# Reading the interface between a nanobody and a HigA antidote protein

The starting design was a 116-residue nanobody directed at an Actinomycetes addiction module antidote protein of the HigA family, possibly just one domain of it.

Target: MLDHPARADTRLGRQYRLAQATGLPQTRISEIARGKRAITIDTALRFSKALGVDDRFWINVQTDYDLEVERDLHADELAKVTELVAS

Starting nanobody: QVQLQESGGGLVQAGGSLRLSCVASGRTSSIDGMVWFRQAPGKERKFVAAILFDLEMYAESVKGRFTISRDNAKNTVHLQMNSLKPEDTAVYYCHSRARRGSDEYWGKGTQVTVSS

This is the structural model for those sequences.
Amino acid sequence: MLDHPARADTRLGRQYRLAQATGLPQTRISEIARGKRAITIDTALRFSKALGVDDRFWINVQTDYDLEVERDLHADELAKVTELVAS
Amino acid sequence: QVQLQESGGGLVQAGGSLRLSCVASGRTSSIDGMVWFRQAPGKERKFVAAILFDLEMYAESVKGRFTISRDNAKNTVHLQMNSLKPEDTAVYYCHSRARRGSDEYWGKGTQVTVSS
Repeated sequence: MLDHPARADTRLGRQYRLAQATGLPQTRISEIARGKRAITIDTALRFSKALGVDDRFWINVQTDYDLEVERDLHADELAKVTELVAS
Repeated sequence: QVQLQESGGGLVQAGGSLRLSCVASGRTSSIDGMVWFRQAPGKERKFVAAILFDLEMYAESVKGRFTISRDNAKNTVHLQMNSLKPEDTAVYYCHSRARRGSDEYWGKGTQVTVSS
């Protein structure tokens, strides 16, 4: 542990507190914050419970991120998809 | 009921910096975190950055260049945008959700234009 408890307002101290509250490893919290790990449904629910927010906050953030990545990665393939319902 | 208002947009040269602010008013204790989105003309709205408690997340396209921060005393969230590129040109919106229920809150947006 690099942070002292009295310094809980640092980034590492705040990540440590979230890890303790959620029961998740601090390394998982750090990987998520650094963009190296996706937020799973289980993790999102734990974050929401610990922070007193609606279950969908982190789910929505992860979904928006994933949509951007998928659209960029597969733009050509998606452009070939046939629209079945036209208005 | 929460109102969100963005400010700080403008015209800047590539490589420059801007700082956006989103001020929340009303029942600010009833919302969760804050998310920045951006929308370029003719494009879909895209995620930029989010902050809740002590966790920040960034889109890959802005990671390392943009920093989100919160000033709880002023109910304000900031987006510091450094090393700006023409592809960052968009209307930037702040967004929040109610802690309970399905209510969503959007600002009116602030234009950021990055010239080469």

Residues were numbered sequentially along each chain, without an antibody numbering scheme. Every structure and binding outcome here was computed, and none was measured.

The nanobody sat with its CDR2 across a hydrophobic patch that included the target's Phe47, Leu51, Phe57, Trp58 and Val61. At the edge, the binder's Asp54 and Glu56 formed salt bridges with the target's Arg14 and Arg11, respectively. CDR1 touched the target's Val53 and Phe57, CDR3 reached the loop around Gly52, and the framework lay along the helix carrying Asp64, Tyr65 and Arg71.

Each mutant was compared with its parent, the best design up to that point. All replacements were in the binder.

## 1. D32N and L52T

The binder's Asp32, in CDR1, lay against the target's Val53 and Phe57, while Leu52, in CDR2, touched both of these plus Leu51 and Trp58. With the two replacements, predicted binding was improved, and this mutant became the parent.

The binder's Asn32 hydrogen-bonded to the backbone of target Leu51 and touched Gly52 and Val53. Thr52 kept three of leucine's partners, losing Val53. Removing a charge beside hydrophobic residues may have helped, though neither replacement was tested alone.

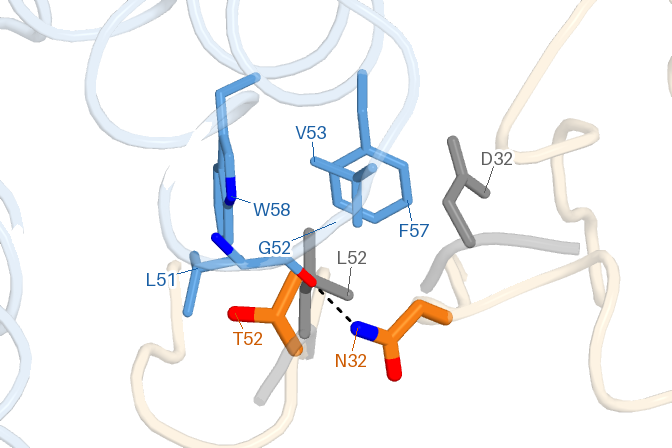
L52T and D32N near the target's Leu51, Gly52, Val53, Phe57 and Trp58, with old side chains in gray, new ones in orange and target residues in blue. The close-ups each come from a single predicted structure, whose polar contacts are dashed; some don't hold up in repeat predictions, and the text doesn't count them.

## 2. M57F

In CDR2, the binder's Met57 rested on the target's Trp58, Val61 and Tyr65. Phenylalanine was predicted to weaken binding greatly, and the complex could not be modelled with confidence. A rigid ring probably could not follow a surface that flexible methionine fitted.

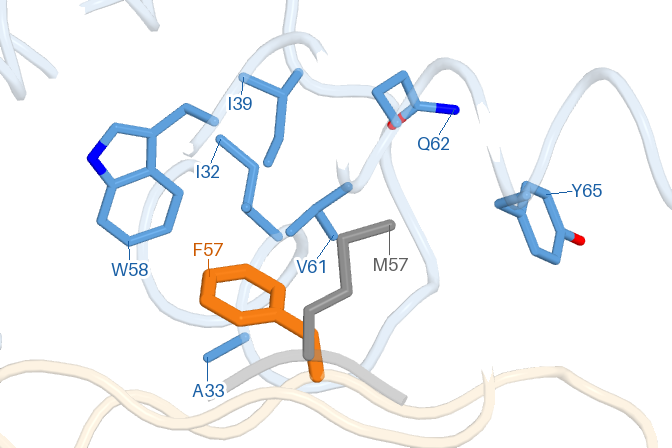
M57F beside the target's Ile39, Trp58, Val61 and Tyr65.

## 3. G33A and M57L

The binder's Gly33, in CDR1, only grazed the target's Val53 and Phe57, and Met57 again lay on Trp58, Val61 and Tyr65. The pair was predicted to be very damaging, leaving no reliable binding arrangement. Branched leucine may have fitted poorly, but the added methyl group at position 33 could also have contributed.

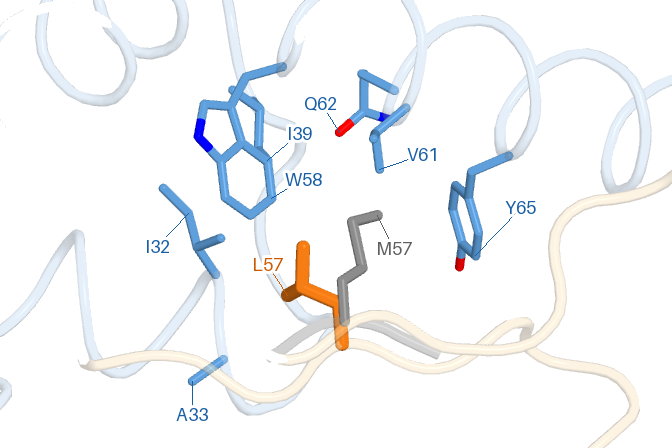
M57L with the target's Ile39, Trp58, Val61 and Tyr65.

## 4. N32A and Y58I

The binder's Asn32 hydrogen-bonded to the backbone of target Leu51, while its CDR2 residue Tyr58 brushed target Tyr65. This mutant was predicted to bind far more weakly and had no convincing placement. Alanine cannot make a side-chain hydrogen bond, a plausible cost that could not be separated from losing the tyrosine.

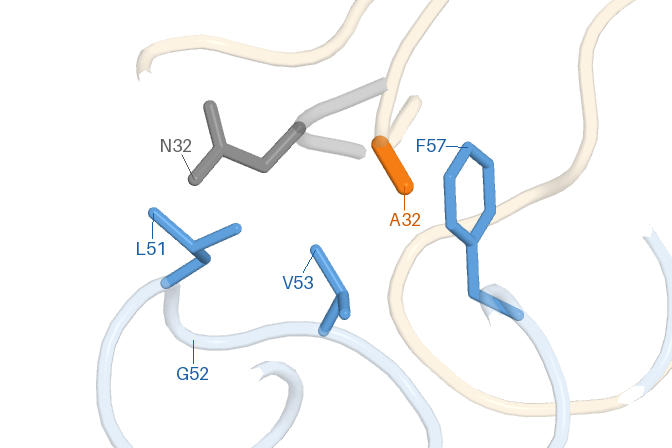
N32A near the target's Leu51, Gly52, Val53 and Phe57.

## 5. A50L

The binder's Ala50, at the start of CDR2, sat against the target's Trp58 and Val61. Predicted binding was sharply reduced with leucine, and no dependable complex emerged. Although the surroundings were hydrophobic, they probably left room for little more than a methyl group.

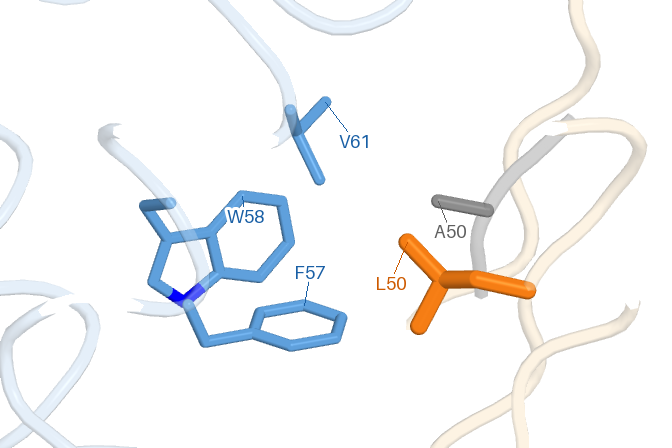
A50L facing the target's Phe57, Trp58 and Val61.

## 6. T52N, L55F and Y58F

Within CDR2, Thr52 touched the target's Leu51, Phe57 and Trp58, Leu55 met its Ala33, Phe47 and Trp58, and Tyr58 skimmed its Tyr65. Together the replacements were predicted to be very harmful, and the nanobody's position became uncertain. An amide on the hydrophobic patch or a ring in leucine's niche could each have been responsible.

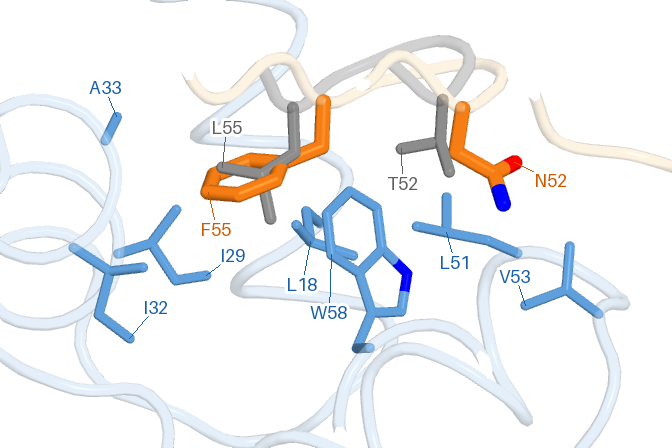
L55F and T52N among the target's Ile32, Ala33, Leu51, Val53 and Trp58.

## 7. F53W and R97W

The backbone of the binder's Phe53, in CDR2, hydrogen-bonded to target Arg14. Arg97, in CDR3, formed a salt bridge with target Asp54 but also lay near positively charged Arg56. The double tryptophan mutant was predicted to bind much more weakly, with no trustworthy fit. Losing the salt bridge may have outweighed any relief from repulsion, or either large ring may have crowded the interface.

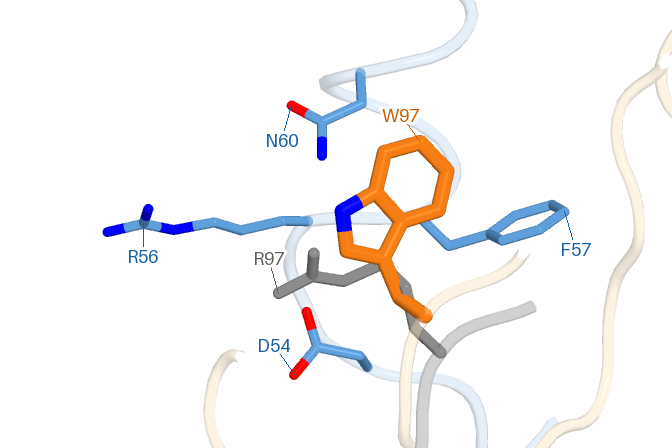
R97W near the target's Asp54, Arg56, Phe57 and Asn60.

## 8. A59L

The binder's Ala59, at the end of CDR2, made only glancing contact with target Tyr65. Leucine was predicted to be highly damaging, and the model settled on no credible complex. So light a contact did not explain this, though extra bulk might have disturbed the neighbouring framework.

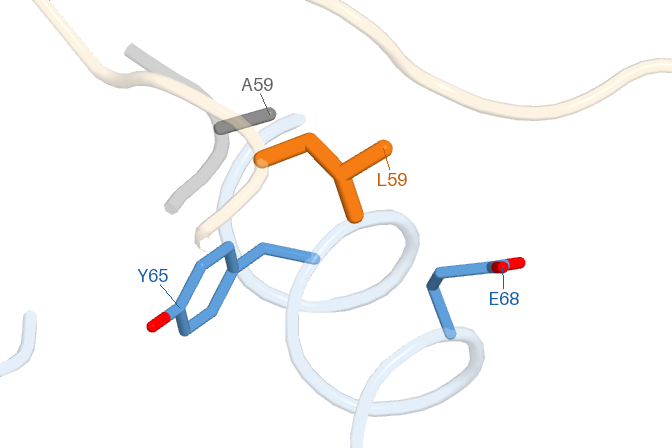
A59L beside the target's Tyr65 and Glu68.

## 9. D54A, A98I and E104D

The binder's Asp54 lay against the target's Arg14, Leu18 and Leu51, having lost its salt bridge in the first mutant. In CDR3, Ala98 grazed target Asp54, and Glu104 had no steady partner. This combination was predicted to be advantageous and became the parent.

The binder's Ala54 still touched target Arg14 and Leu18, and its neighbour Phe53 gained contacts with Arg17 and Leu51, although Asn32 lost its hydrogen bond. Ile98 made only light contacts and Asp104 no steady ones. Removing an unpaired charge beside leucines was a plausible benefit, but no mutant isolated it.

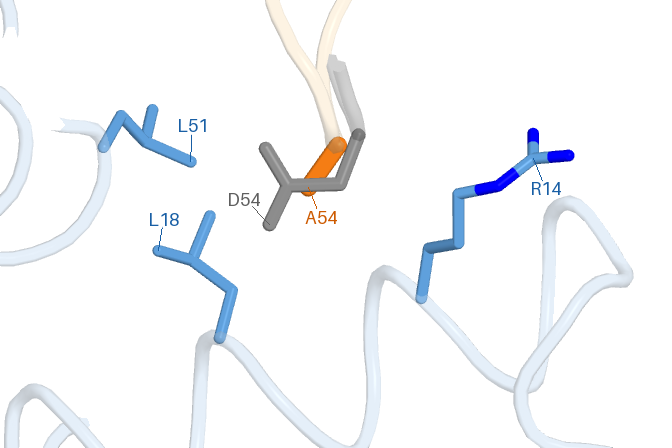
D54A next to the target's Arg14, Leu18 and Leu51.

## 10. T52Y

The binder's Thr52 still sat among the target's Leu51, Phe57 and Trp58. Tyrosine was predicted to weaken binding severely, and no reliable placement was found. Its ring was probably too large for a site that had accommodated leucine and threonine.

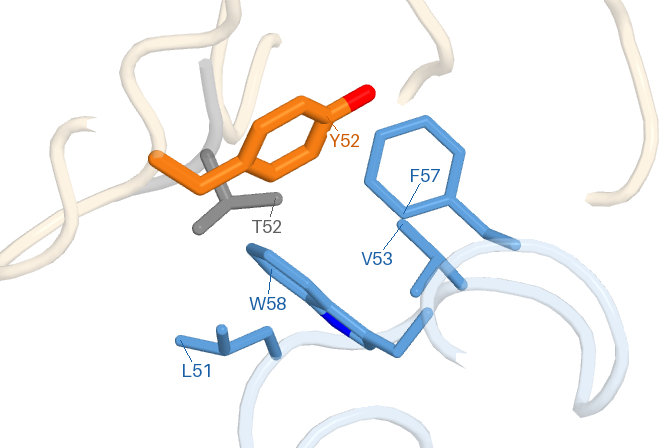
T52Y amid the target's Leu51, Val53, Phe57 and Trp58.

## 11. M34I, M57D and R99N

The binder's Met34, in CDR1, brushed target Phe57, Met57 rested on Trp58 and Val61, and Arg99, in CDR3, skimmed the Gly52 to Asp54 loop. Predicted binding was greatly reduced, with no well-defined complex. A carboxylate against tryptophan and valine seemed the likeliest cause, although the other replacements could have shared the blame.

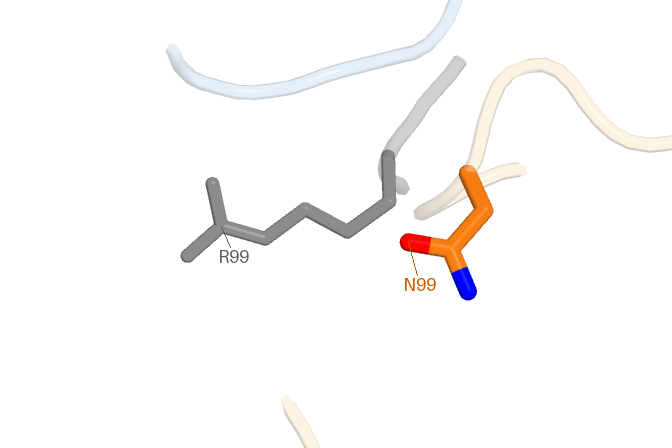
R99N, with no target residue close enough to be drawn.

## 12. T52V

This replacement exchanged a hydroxyl for a methyl group on the binder's Thr52, which touched the target's Leu51, Phe57 and Trp58. The mutant was predicted to bind far more weakly.

Val52 kept target Phe57 and Trp58 but lost Leu51, and nearby contacts shifted, with the binder's Ala50 leaving target Phe57. Since valine and threonine are similar in shape, the hydroxyl may have mattered, perhaps for the loop's conformation. No hydrogen bond from it to the target was seen.

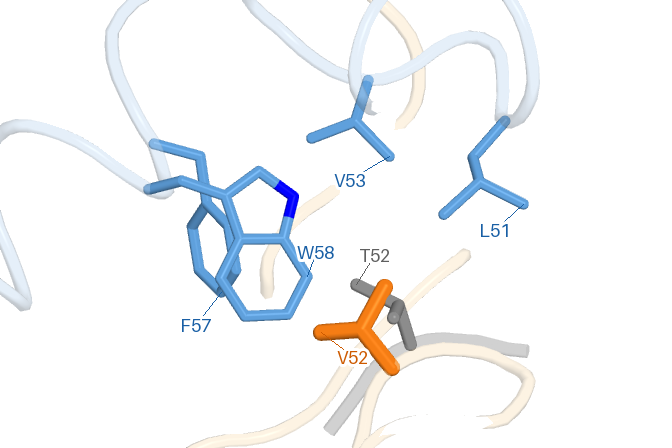
T52V with the target's Leu51, Val53, Phe57 and Trp58.

## 13. T52F

Phenylalanine next took the place of the binder's Thr52, against the same three target residues. It was predicted to be very harmful and gave no convincing complex. The resemblance to the tyrosine result suggested that ring bulk was the problem, with or without a hydroxyl.

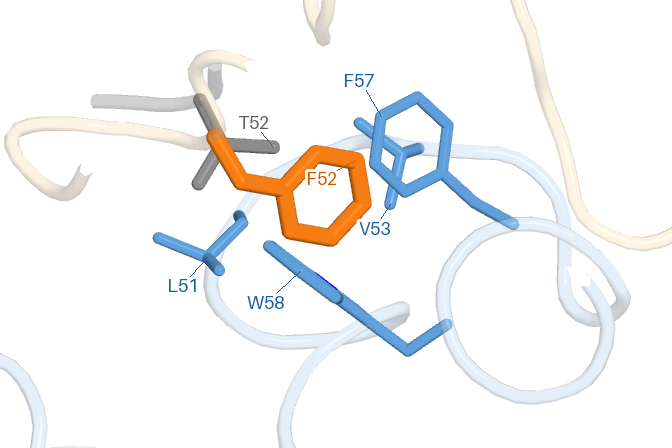
T52F laid onto the parent's pose, near the target's Leu51, Val53, Phe57 and Trp58.

## 14. F53H and L55Y

The binder's Phe53 lay against the target's Arg14, Arg17 and Leu51, while Leu55 nestled among Ala33, Phe47 and Trp58. The replacements were predicted to weaken binding markedly, leaving the orientation unresolved. As in mutant 6, a ring at position 55 may have been too bulky, though histidine also offered less hydrophobic surface at position 53.

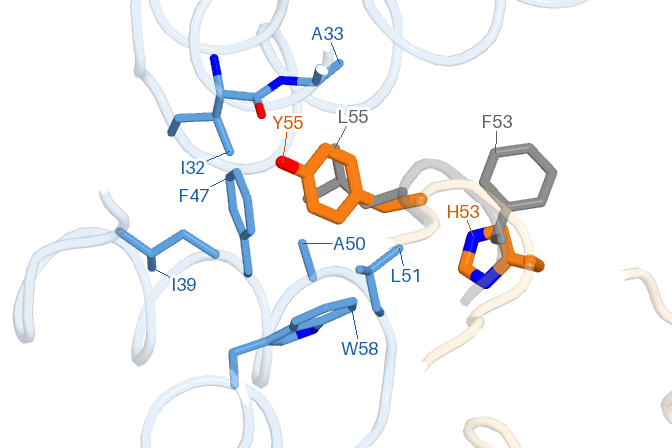
L55Y and F53H with the target's Ile32, Ala33, Phe47, Leu51 and Trp58.

## 15. I98M

The binder's Ile98, in CDR3, made only faint contact with the target's Gly52, Val53 and Asp54. With methionine, the nanobody was predicted to bind much more tightly, and this mutant became the parent.

Met98 had no steady target contact, so direct packing did not explain the gain. The binder's Asn32 now touched target Gly52 and hydrogen-bonded to its backbone, while Arg97 lost a backbone hydrogen bond to target Asp54. An unbranched side chain may have let the loops settle differently.

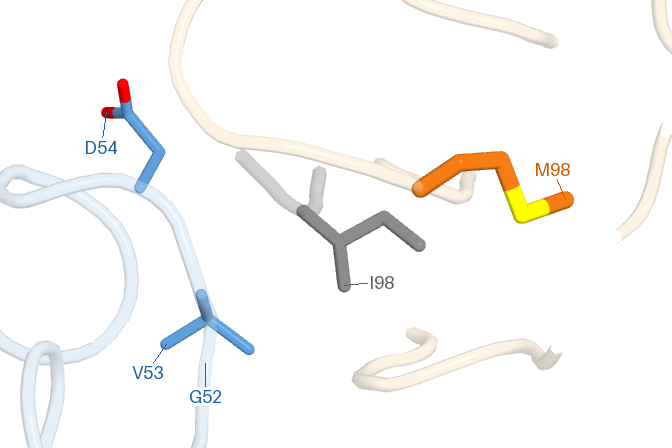
I98M near the target's Gly52, Val53 and Asp54.

## 16. R97Y and R100G

In CDR3, Arg97 rested against target Asp54, and Arg100 formed a salt bridge with Asp55 while lying near positively charged Lys49. Replacing both was predicted to be severely damaging, and no dependable fit remained. The target's acidic loop probably favored positive partners, though the two losses could not be weighed separately.

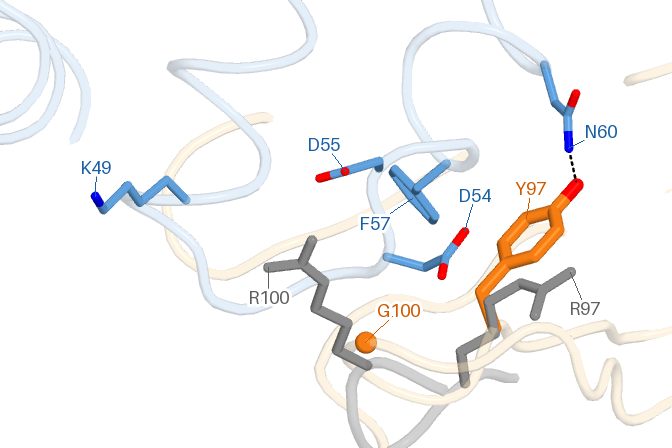
R97Y and R100G near the target's Lys49, Asp54, Asp55 and Phe57.

## 17. G33E

The binder's Gly33 lay at the fringe of the target's Val53 and Phe57. Glutamate reduced predicted binding substantially.

Glu33 pressed against both residues, while the binder's Ala50 lost its contacts with target Phe57 and Val61. The new side chain probably put a charge on hydrophobic surface and nudged the neighbouring packing apart.

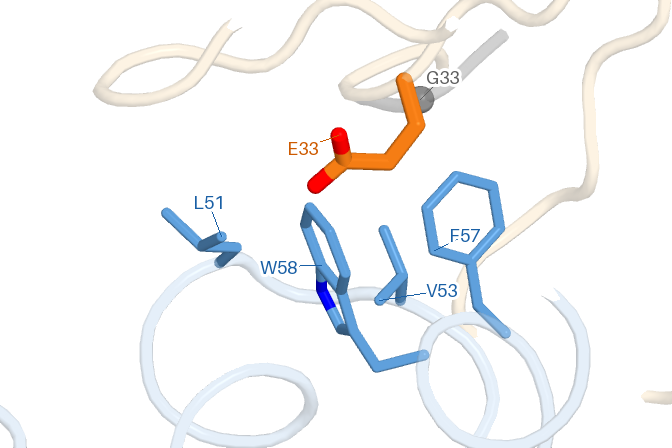
G33E beside the target's Leu51, Val53, Phe57 and Trp58.

## 18. A50T

The binder's Ala50 now touched the target's Phe57 and Val61. Threonine was predicted to be very harmful.

Thr50 kept target Val61 but exchanged Phe57 for Trp58, and the binder's Leu55 lost contact with target Ile32. Together with the leucine result, this suggested a tight space where even modest branching displaced CDR2.

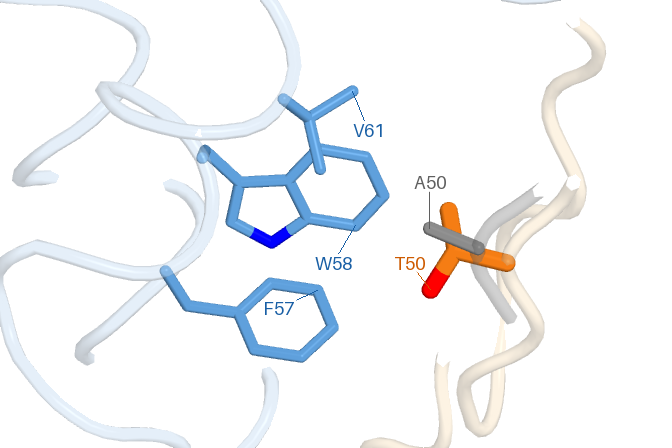
A50T facing the target's Phe57, Trp58 and Val61.

## The resulting design

Mutant 15 was the best overall, carrying D32N, L52T, D54A, A98M and E104D relative to the start. It was predicted to bind far more tightly than the starting nanobody, and its interface was modelled with confidence.

Final nanobody: QVQLQESGGGLVQAGGSLRLSCVASGRTSSINGMVWFRQAPGKERKFVAAITFALEMYAESVKGRFTISRDNAKNTVHLQMNSLKPEDTAVYYCHSRMRRGSDDYWGKGTQVTVSS

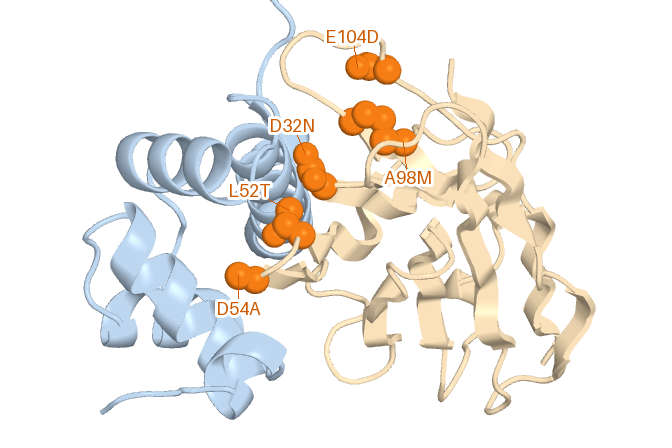
The whole final complex, with the target in pale blue, the binder in pale orange and side chains that differ from the start as orange spheres.

## What this target wants from a binder

The predictions favored a close fit by CDR2 over the target's Leu51, Phe57, Trp58 and Val61. On the binder, that meant tiny alanine at 50, threonine at 52 and flexible methionine at 57. Phe53 and Leu55 completed the patch, though they were only ever replaced alongside other residues.

Around this core, the favored design placed Asn32 by the backbone of target Gly52, uncharged Ala54 by Leu18, and Arg97 and Arg100 by the target's Asp54 and Asp55. The binder's Glu56 and Glu44 paired with target Arg11 and Arg71, and its Phe47 and Glu60 met the helix bearing Val61 and Tyr65, but these four were never varied. Methionine was preferred to isoleucine at binder position 98, apparently for indirect reasons.

The predictions argued against larger side chains at binder positions 50 and 59, rings at 52 and 57, valine at 52 and glutamate at 33. Less directly, they disfavored rings at 55 and removing the CDR3 arginines. On this hydrophobic patch, matching the shape appeared to matter more than adding hydrophobic bulk.